The starting design is a 64-residue helical minibinder against a transglutaminase from an unclassified Mesorhizobium. Every structure and binding effect here comes from prediction, so each is presumably a reasonable guess, but none is a measurement.

Target sequence: MTTNGYAFAPPAARSFCARQARLCNPEGHVKQVKLTDQRMAELRRVNSSINAGIRERNDSSAGLGDDWRIPSKEGDCEDIAILKKSELMKRGWPASALLLTVAMLGGAGHTVLTVRTDKGDLILDNRTGAVRNWSQTSYRYFARQSQSESGKWLRIES

Starting design: DLERLVRAFRRLAEERGNREAYDAFMKQVRGADPSDPEVYRQFIFQLAYVFRMPESEARRLARQ

The predicted pose of the binder on its target:
Amino acid sequence: MTTNGYAFAPPAARSFCARQARLCNPEGHVKQVKLTDQRMAELRRVNSSINAGIRERNDSSAGLGDDWRIPSKEGDCEDIAILKKSELMKRGWPASALLLTVAMLGGAGHTVLTVRTDKGDLILDNRTGAVRNWSQTSYRYFARQSQSESGKWLRIES
Amino acid sequence: DLERLVRAFRRLAEERGNREAYDAFMKQVRGADPSDPEVYRQFIFQLAYVFRMPESEARRLARQ
């Protein structure tokens, strides 16, 4: 996954980062996690358990606001990706390698979590329990969080 | 073109009662270089992403 220049942040990201600064602060220098079998199994478990534990609302109540939040029972794709980032950070994963990512899927916007590893950029997605390399997905990626600059987003080359 | 895009975003934000999205969008528009074609492309993405439509539809609305 190659980036080229800055992207404008998704509109909801600014107020979210004000409420949840730790999820928008890359905190350190780790650009890639060393991917062991144990860490890959942990990614699969976190992805599958959160996907199963949070009911996705395709929130046509987007008229209630495009709020980014940590969900408890229900949420949309952004909320589910945020919970995965929060959970992995609690398990010791570096925030700088856990990047909220926005893309298009079949003409609709979608949000996933990108995990940067020495074996490639892996995607945690509420649509599947499988953890795949970004190049094995069908999304058109647009932007992701910066690994180094708090609150900044980078344009994904695609 | 950017003026029409802004009108489309405002209209859709008003229809959904989403003032926060409109305010955040406008802060970025006011800080952007309108002569940069990448700026327009990124704002088309935001219109499509926020209001859950294909980019082709967002471009159509931005031409009105």

Binder helix 3 supplies most of the interface. Its F45 and Y49 lie against target strands around V102, while Q42 and Q46 hydrogen-bond to the backbone of the target loop running from Y6 to A9. Target F8 nestles among binder Q28, A32, V39, Q42 and F43, and target P11 meets binder A24, Q46 and V50. Binder E38, R52 and E55 form salt bridges with target R155, D76 and R140, respectively. Each candidate is made from the best design so far, called the parent, and compared with it.

## Candidate 1

R16->A/Y49->F/P54->E/E55->F is predicted to be deleterious. Without its hydroxyl, binder position 49 cannot hydrogen-bond to target T111, though the ring stays against V102. In helix 4, binder F55 trades the salt bridge with target R140 for a backbone hydrogen bond to G107. Either polar loss could be responsible.

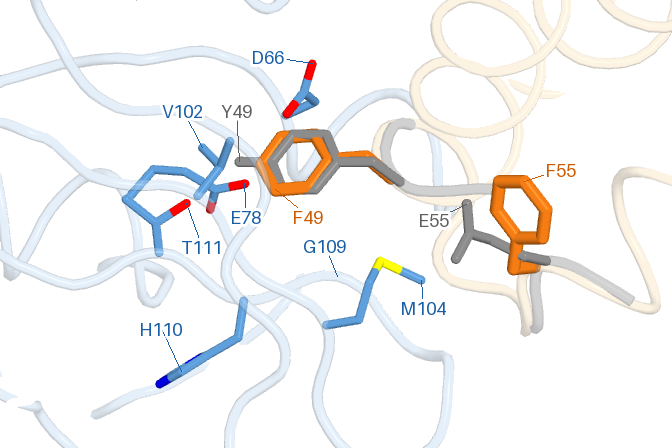
Y49->F and E55->F near target V102, M104 and T111, with old side chains gray, new ones orange and target residues blue. These views use one predicted model apiece and draw its polar contacts as dashes; only those that persist from model to model count as bonds in the text.

## Candidate 2

E38->A/Y49->V makes predicted binding much weaker. The mutations remove the acid paired with target R155 and the ring lying on target V102 and G109. The model cannot place this binder reliably, so its new contacts are unknown.

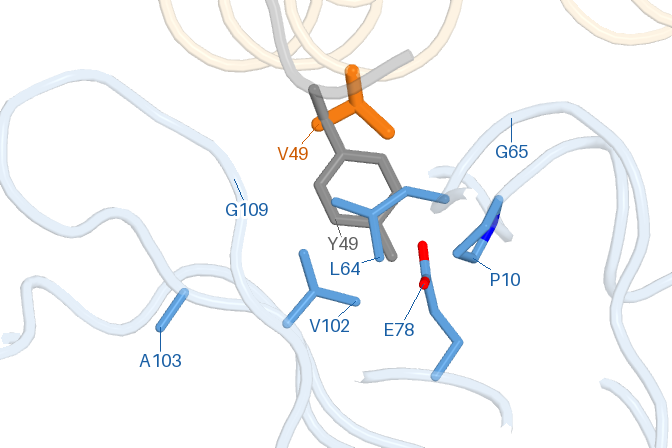
Y49->V with target E78, V102 and G109.

## Candidate 3

E14->R/M53->I raises predicted affinity and becomes the parent. Binder position 14, in helix 1, has no consistent target contact in either form, and loop residue I53 only grazes target M104 and G107, as methionine did. The contacts do not explain the gain.

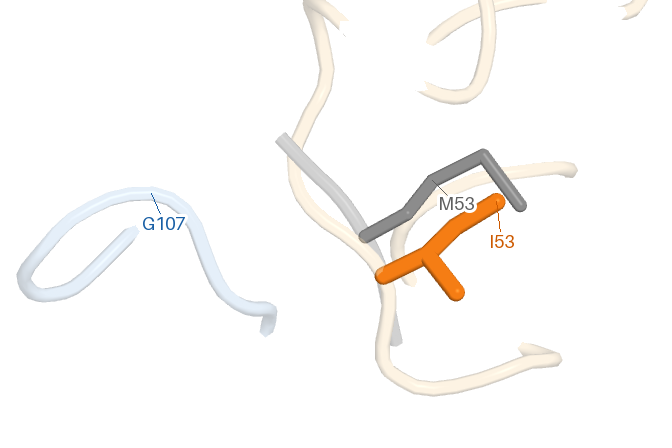
M53->I beside target G107.

## Candidate 4

A24->D/F25->Y has a negative predicted effect. In binder helix 2, D24 adds a salt bridge to target R14, and Y25 rests against target F8 and P11. Binder Q46 meanwhile loses its packing with P11, so the additions may come at the expense of the existing fit.

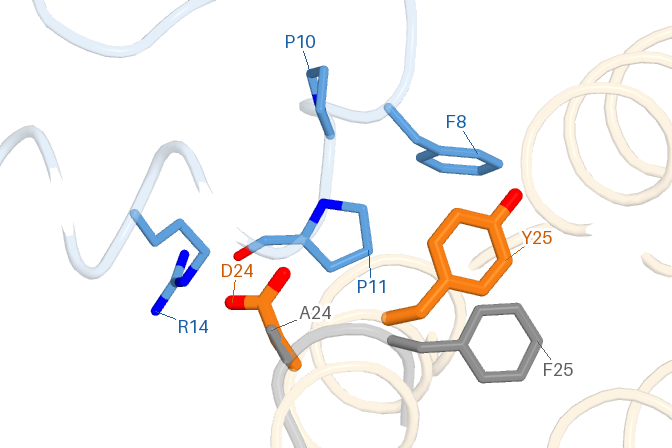
A24->D and F25->Y with target F8, P11 and R14.

## Candidate 5

For A21->L/A24->D, predicted affinity is lower. Binder L21 settles against target P11 and D66, which alanine hardly reached, and D24 lies against target R14 without a salt bridge. A carboxylate beside nonpolar P11 may be costly, but the pair does not separate the effects.

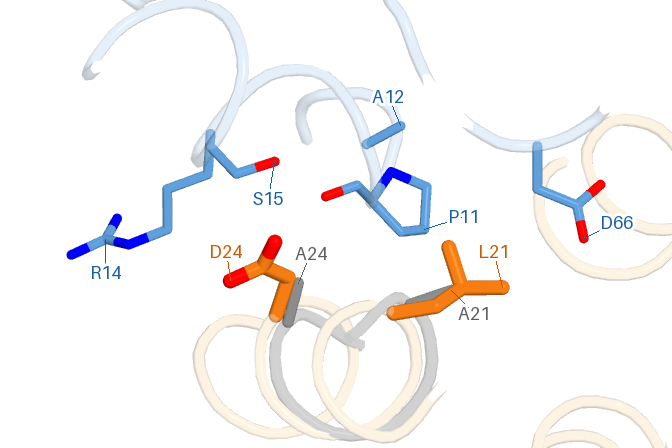
A21->L and A24->D with target P11, R14 and D66.

## Candidate 6

E20->Q/R41->H/V50->L/R52->L weakens predicted binding. Binder Q20 and H41 remove like-charge pairings with target D67 and R155, and L50 moves off target P11 toward L64, G65 and D66. Binder loop position 52 gives up its salt bridges to target D76 and E78, which may outweigh the relieved repulsion.

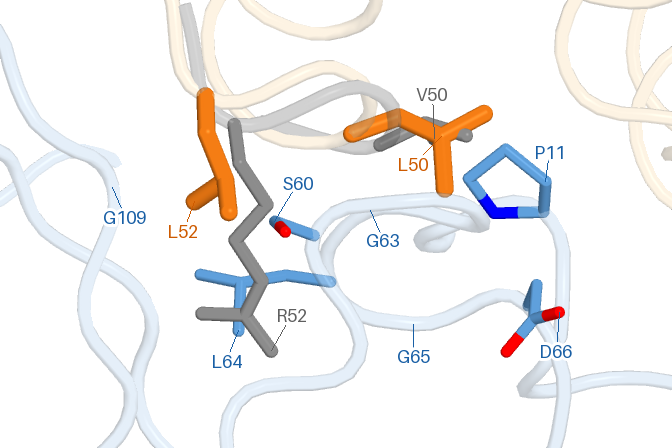
V50->L and R52->L with target P11, L64, G65 and D66.

## Candidate 7

A24->L/Q28->I/F43->L/I53->T is predicted to be strongly deleterious. Binder I28 and L43 still meet target F8, but isoleucine cannot make glutamine's hydrogen bond to the target A9 backbone. Binder Q46 also shifts its hydrogen bond from A9 to F8 and leaves P11, suggesting a poorer grip on this loop.

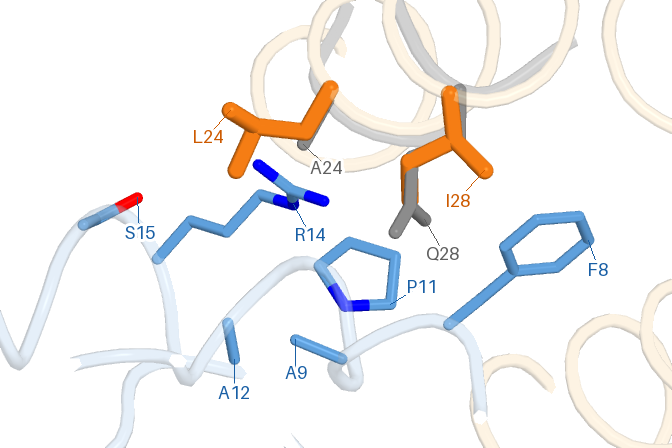
A24->L and Q28->I with target F8, A9, P11 and R14.

## Candidate 8

The predicted effect of E20->Q/A21->L/F43->A/R52->H is negative. Binder A43 is too small to cover target F8, and binder V39 loses that contact too. The shorter, largely neutral H52 forms no salt bridge with target D76 or E78. These losses plausibly outweigh the packing that binder L21 adds at target P11, A12 and D66.

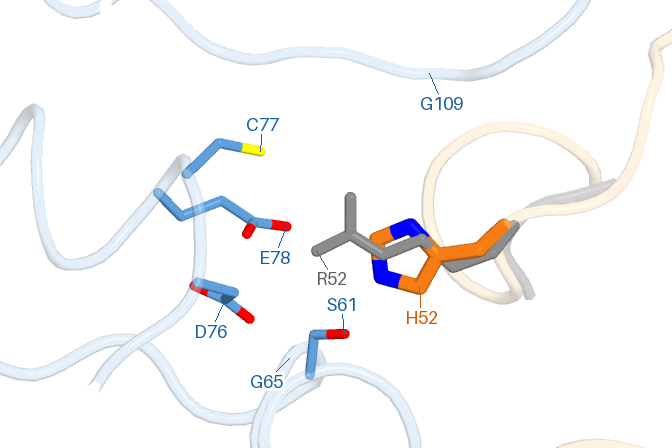
R52->H with target G65, D76 and E78.

## Candidate 9

R16->V/V50->I sharply lowers predicted affinity. Binder V16 leans on target G63, while I50 keeps target P11 but loses D66. Binder E20 loses its hydrogen bond to target S15, and binder Q46 leaves P11. Extra bulk at position 50 may disturb the seating, although these modest changes do not fully explain so large a drop.

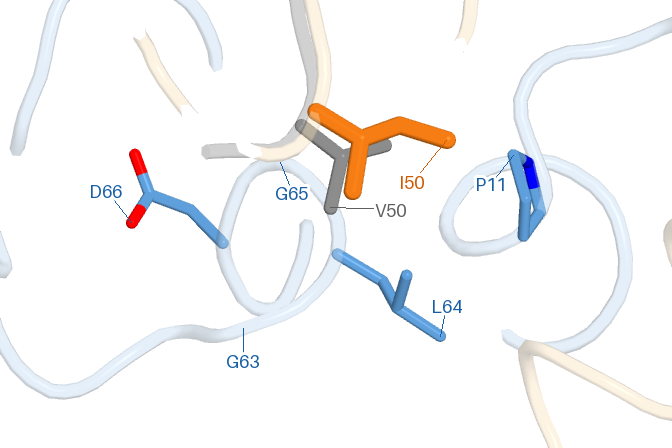
V50->I with target P11, G65 and D66.

## Candidate 10

A21->L/K27->A/V50->T/R52->K is predicted to be beneficial and is carried forward. Binder L21 covers target P11, A12 and D66, while A27 removes a positive charge near target R14. Binder T50 makes only light contact, and K52 retains the salt bridge to target E78. Binder F9, N18 and D23 gain contacts with target P11, D67 and R14, respectively. Better packing and less repulsion may both help, but no mutation can be credited alone.

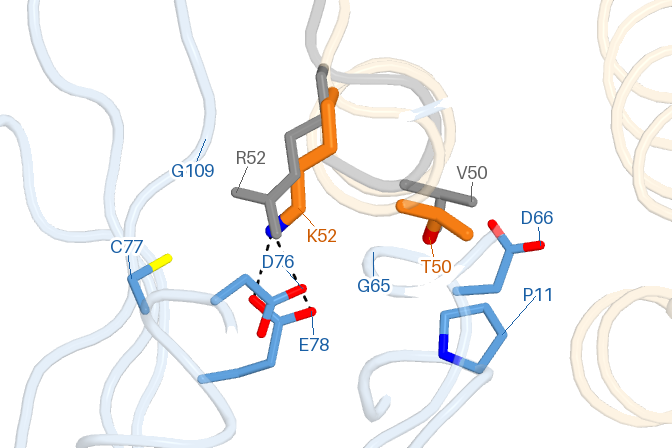
V50->T and R52->K with target P11, D66, D76 and E78.

## Candidate 11

With R41->S/Q46->E, predicted binding is weaker. Binder S41 removes a positive charge near target R155, but E46 loses the hydrogen bonds to the target F8 and A9 backbone. Glutamate lacks glutamine's side-chain donor, a likely handicap if this position must satisfy a backbone carbonyl.

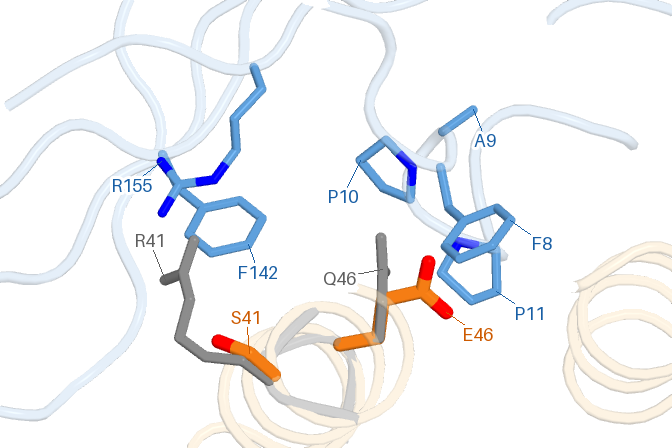
R41->S and Q46->E with target F8, A9, F142 and R155.

## Candidate 12

R16->K/R41->Q/F45->Y/Y49->F has a large negative predicted effect. Binder Y45 no longer reaches target V102 and A103, F49 lacks the hydrogen bond to target T111, and K16 drops a salt bridge with target D66. Moving a hydroxyl from one helix 3 ring to the other may suit neither site.

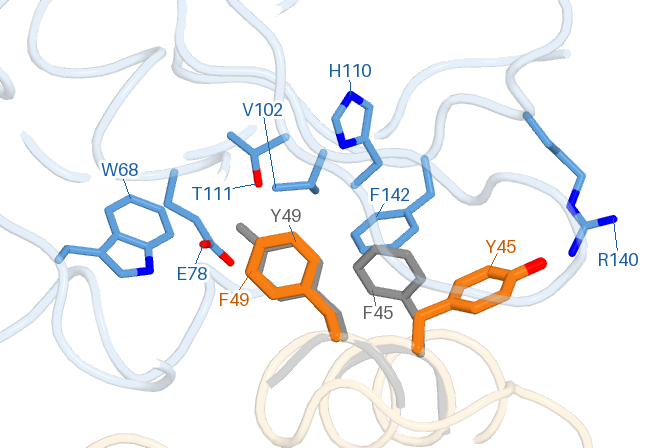
F45->Y and Y49->F with target V102, T111, R140 and F142.

## Candidate 13

A24->D alone is predicted to be deleterious. The binder's aspartate gains a salt bridge to target R14 and a hydrogen bond to S15, while binder N18 and D23 lose their hydrogen bonds to target D67 and R14. As in candidates 4 and 5, the acid may be a poor fit beside target P11, where shedding its water would be costly.

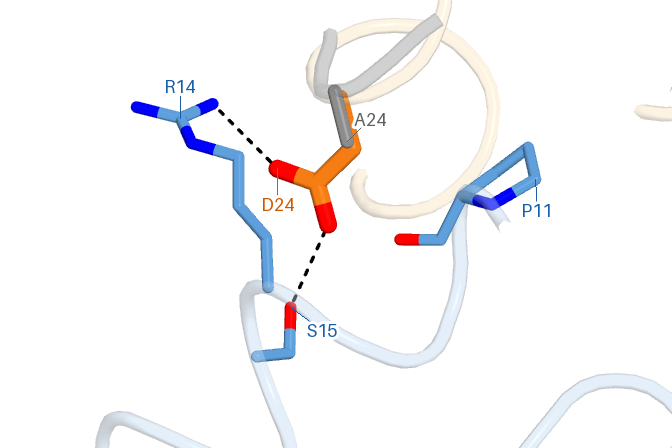
A24->D with target P11, R14 and S15.

## Candidate 14

Predicted affinity falls with L21->K. The binder's lysine keeps leucine's packing partners and adds a salt bridge to target D67 and a hydrogen bond to the D66 backbone, though binder D23 loses its bond to target R14. The contact gains do not predict this result; leucine may simply be the better cover for target P11 and A12.

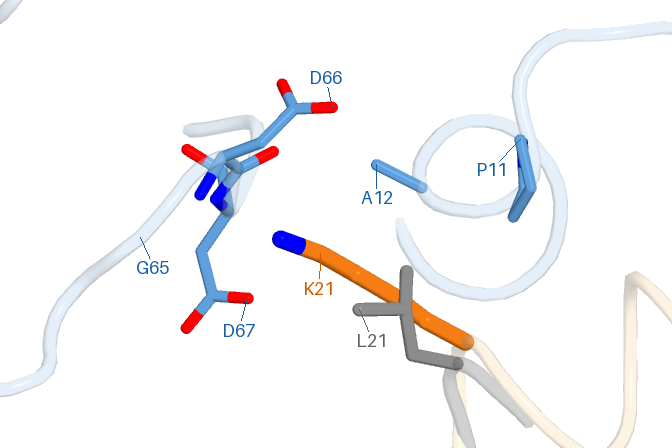
L21->K with target P11, A12, D66 and D67.

## Candidate 15

E38->D/R41->M/F45->L/Q46->N leaves predicted binding far weaker. Binder D38 preserves the salt bridge to target R155, but L45 retains only target F142, losing V102, A103 and M104. Binder N46, a methylene shorter than glutamine, makes no hydrogen bond to the target loop. Helix 3 appears to lose reach on both surfaces.

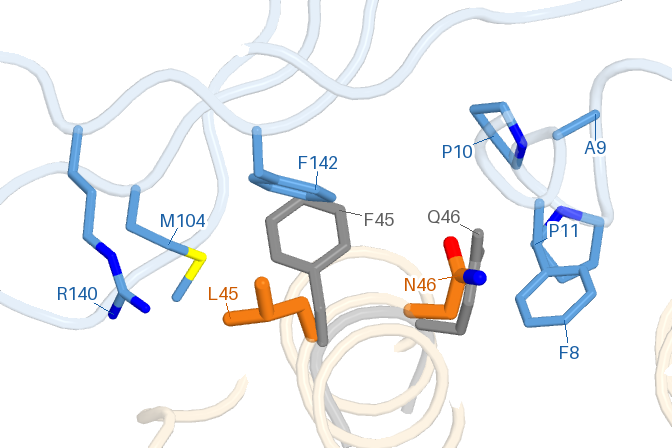
F45->L and Q46->N with target F8, A9, M104 and F142.

## Candidate 16

For N18->K/Q42->M/Y49->T/T50->F, the predicted effect is strongly negative. Binder M42 cannot hydrogen-bond to the target F8 backbone, and T49 keeps only target G109, giving up P10, W68, V102 and T111. New contacts from binder F50 to target P10 and P11, and from binder K18 to target D66, apparently fail to compensate.

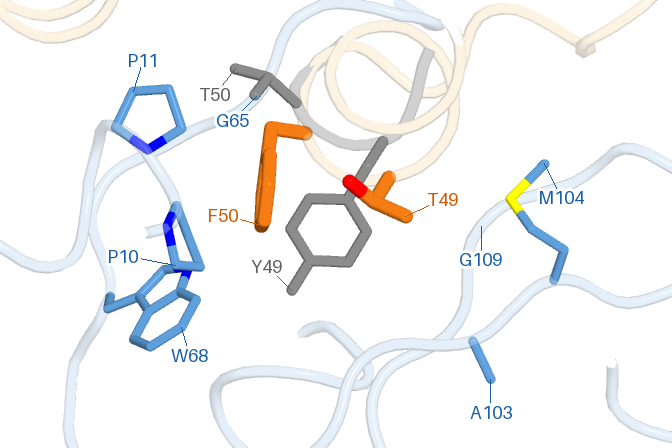
Y49->T and T50->F with target P10, P11, W68 and G109.

## Candidate 17

F45->Y by itself gives much lower predicted affinity. The binder's tyrosine hydrogen-bonds to target R140 and keeps F142, but leaves V102, A103 and M104. The hydroxyl seems to draw the ring out of its nonpolar seat, which could also account for much of the drop in candidate 12.

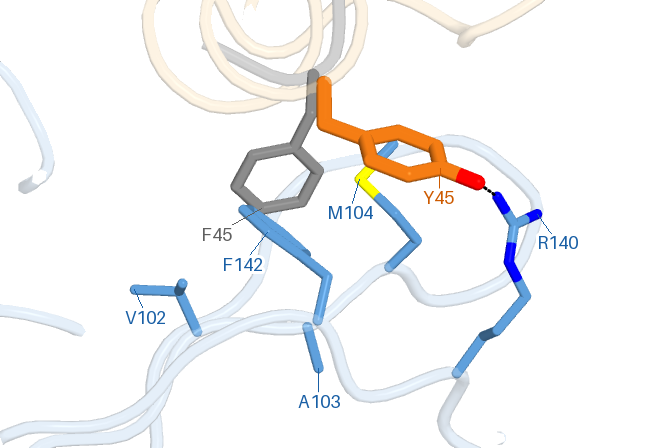
F45->Y with target V102, M104, R140 and F142.

## Candidate 18

Q46->H strengthens predicted binding and becomes the parent. Binder H46 keeps the hydrogen bond to the target F8 backbone, loses the one to A9, and packs against F8 and P10 as well as P11. Binder K52 also gains a salt bridge to target D76. Imidazole may suit this spot by combining a donor with a flat surface, which neither glutamate nor asparagine offers in full.

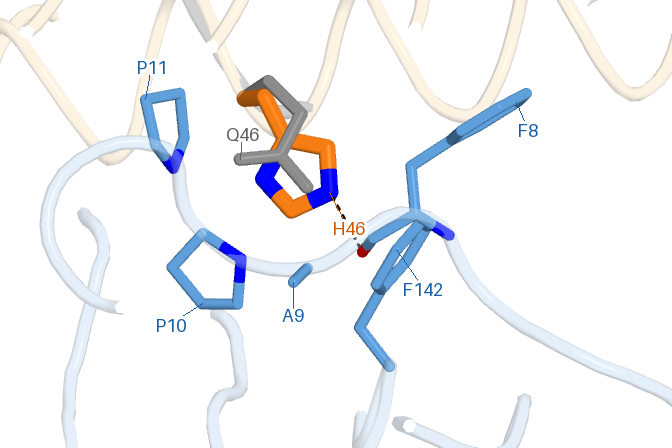
Q46->H with target F8, P10 and P11.

## Candidate 19

F45->L is predicted to be deleterious. The binder's leucine holds target M104 and F142 but falls short of V102 and A103, and binder H46 loses target P11. Being nonpolar appears insufficient here without the reach of the phenyl ring.

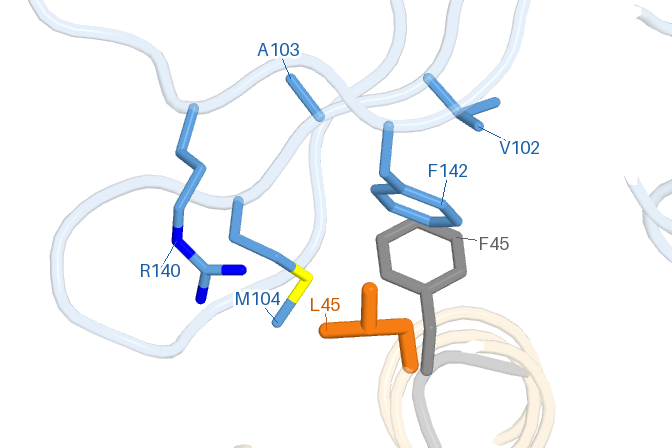
F45->L with target V102, A103, M104 and F142.

## The resulting design

Candidate 18 is the best overall, carrying E14->R/A21->L/K27->A/Q46->H/V50->T/R52->K/M53->I. Its predicted binding is much stronger than that of the starting design, and its interface is modelled with confidence.

Final sequence: DLERLVRAFRRLARERGNRELYDAFMAQVRGADPSDPEVYRQFIFHLAYTFKIPESEARRLARQ

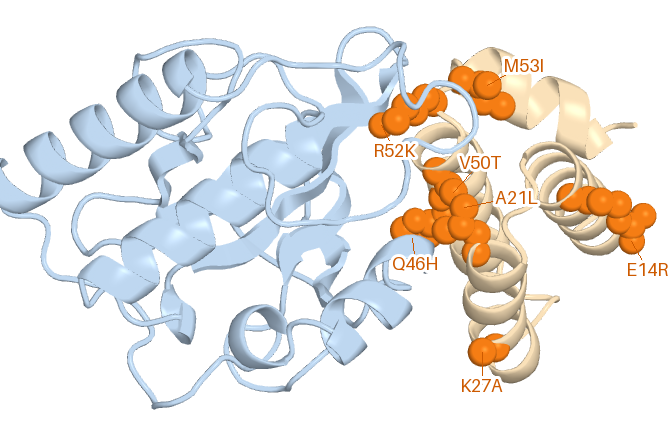
The whole final complex, with the target pale blue, the binder pale orange and side chains that differ from the start as orange spheres.

## What this target wants

The predictions favor a binder anchored by helix 3. Position 45 prefers phenylalanine against target V102, A103, M104 and F142, over either tyrosine or leucine. Position 46 does best with histidine, which both bonds to and packs against the target loop at F8. Tyrosine at 49 spans target P10, W68 and V102 and bonds to T111; every candidate replacing it is predicted to bind more weakly, though all carry other mutations.

Combined mutations likewise support keeping binder Q28 and Q42 for the target backbone, F43 for target F8, a small residue at 50, and a positive charge at 52 for target D76 and E78. The acids at binder 38 and 55 remain paired with target R155 and R140.

Around target P11, the predictions favor leucine over lysine at binder 21 and alanine over aspartate at 24. Avoid trading nonpolar packing for an extra salt bridge or hydrogen bond: at binder positions 21, 24 and 45, single mutations that add such bonds all lower predicted affinity.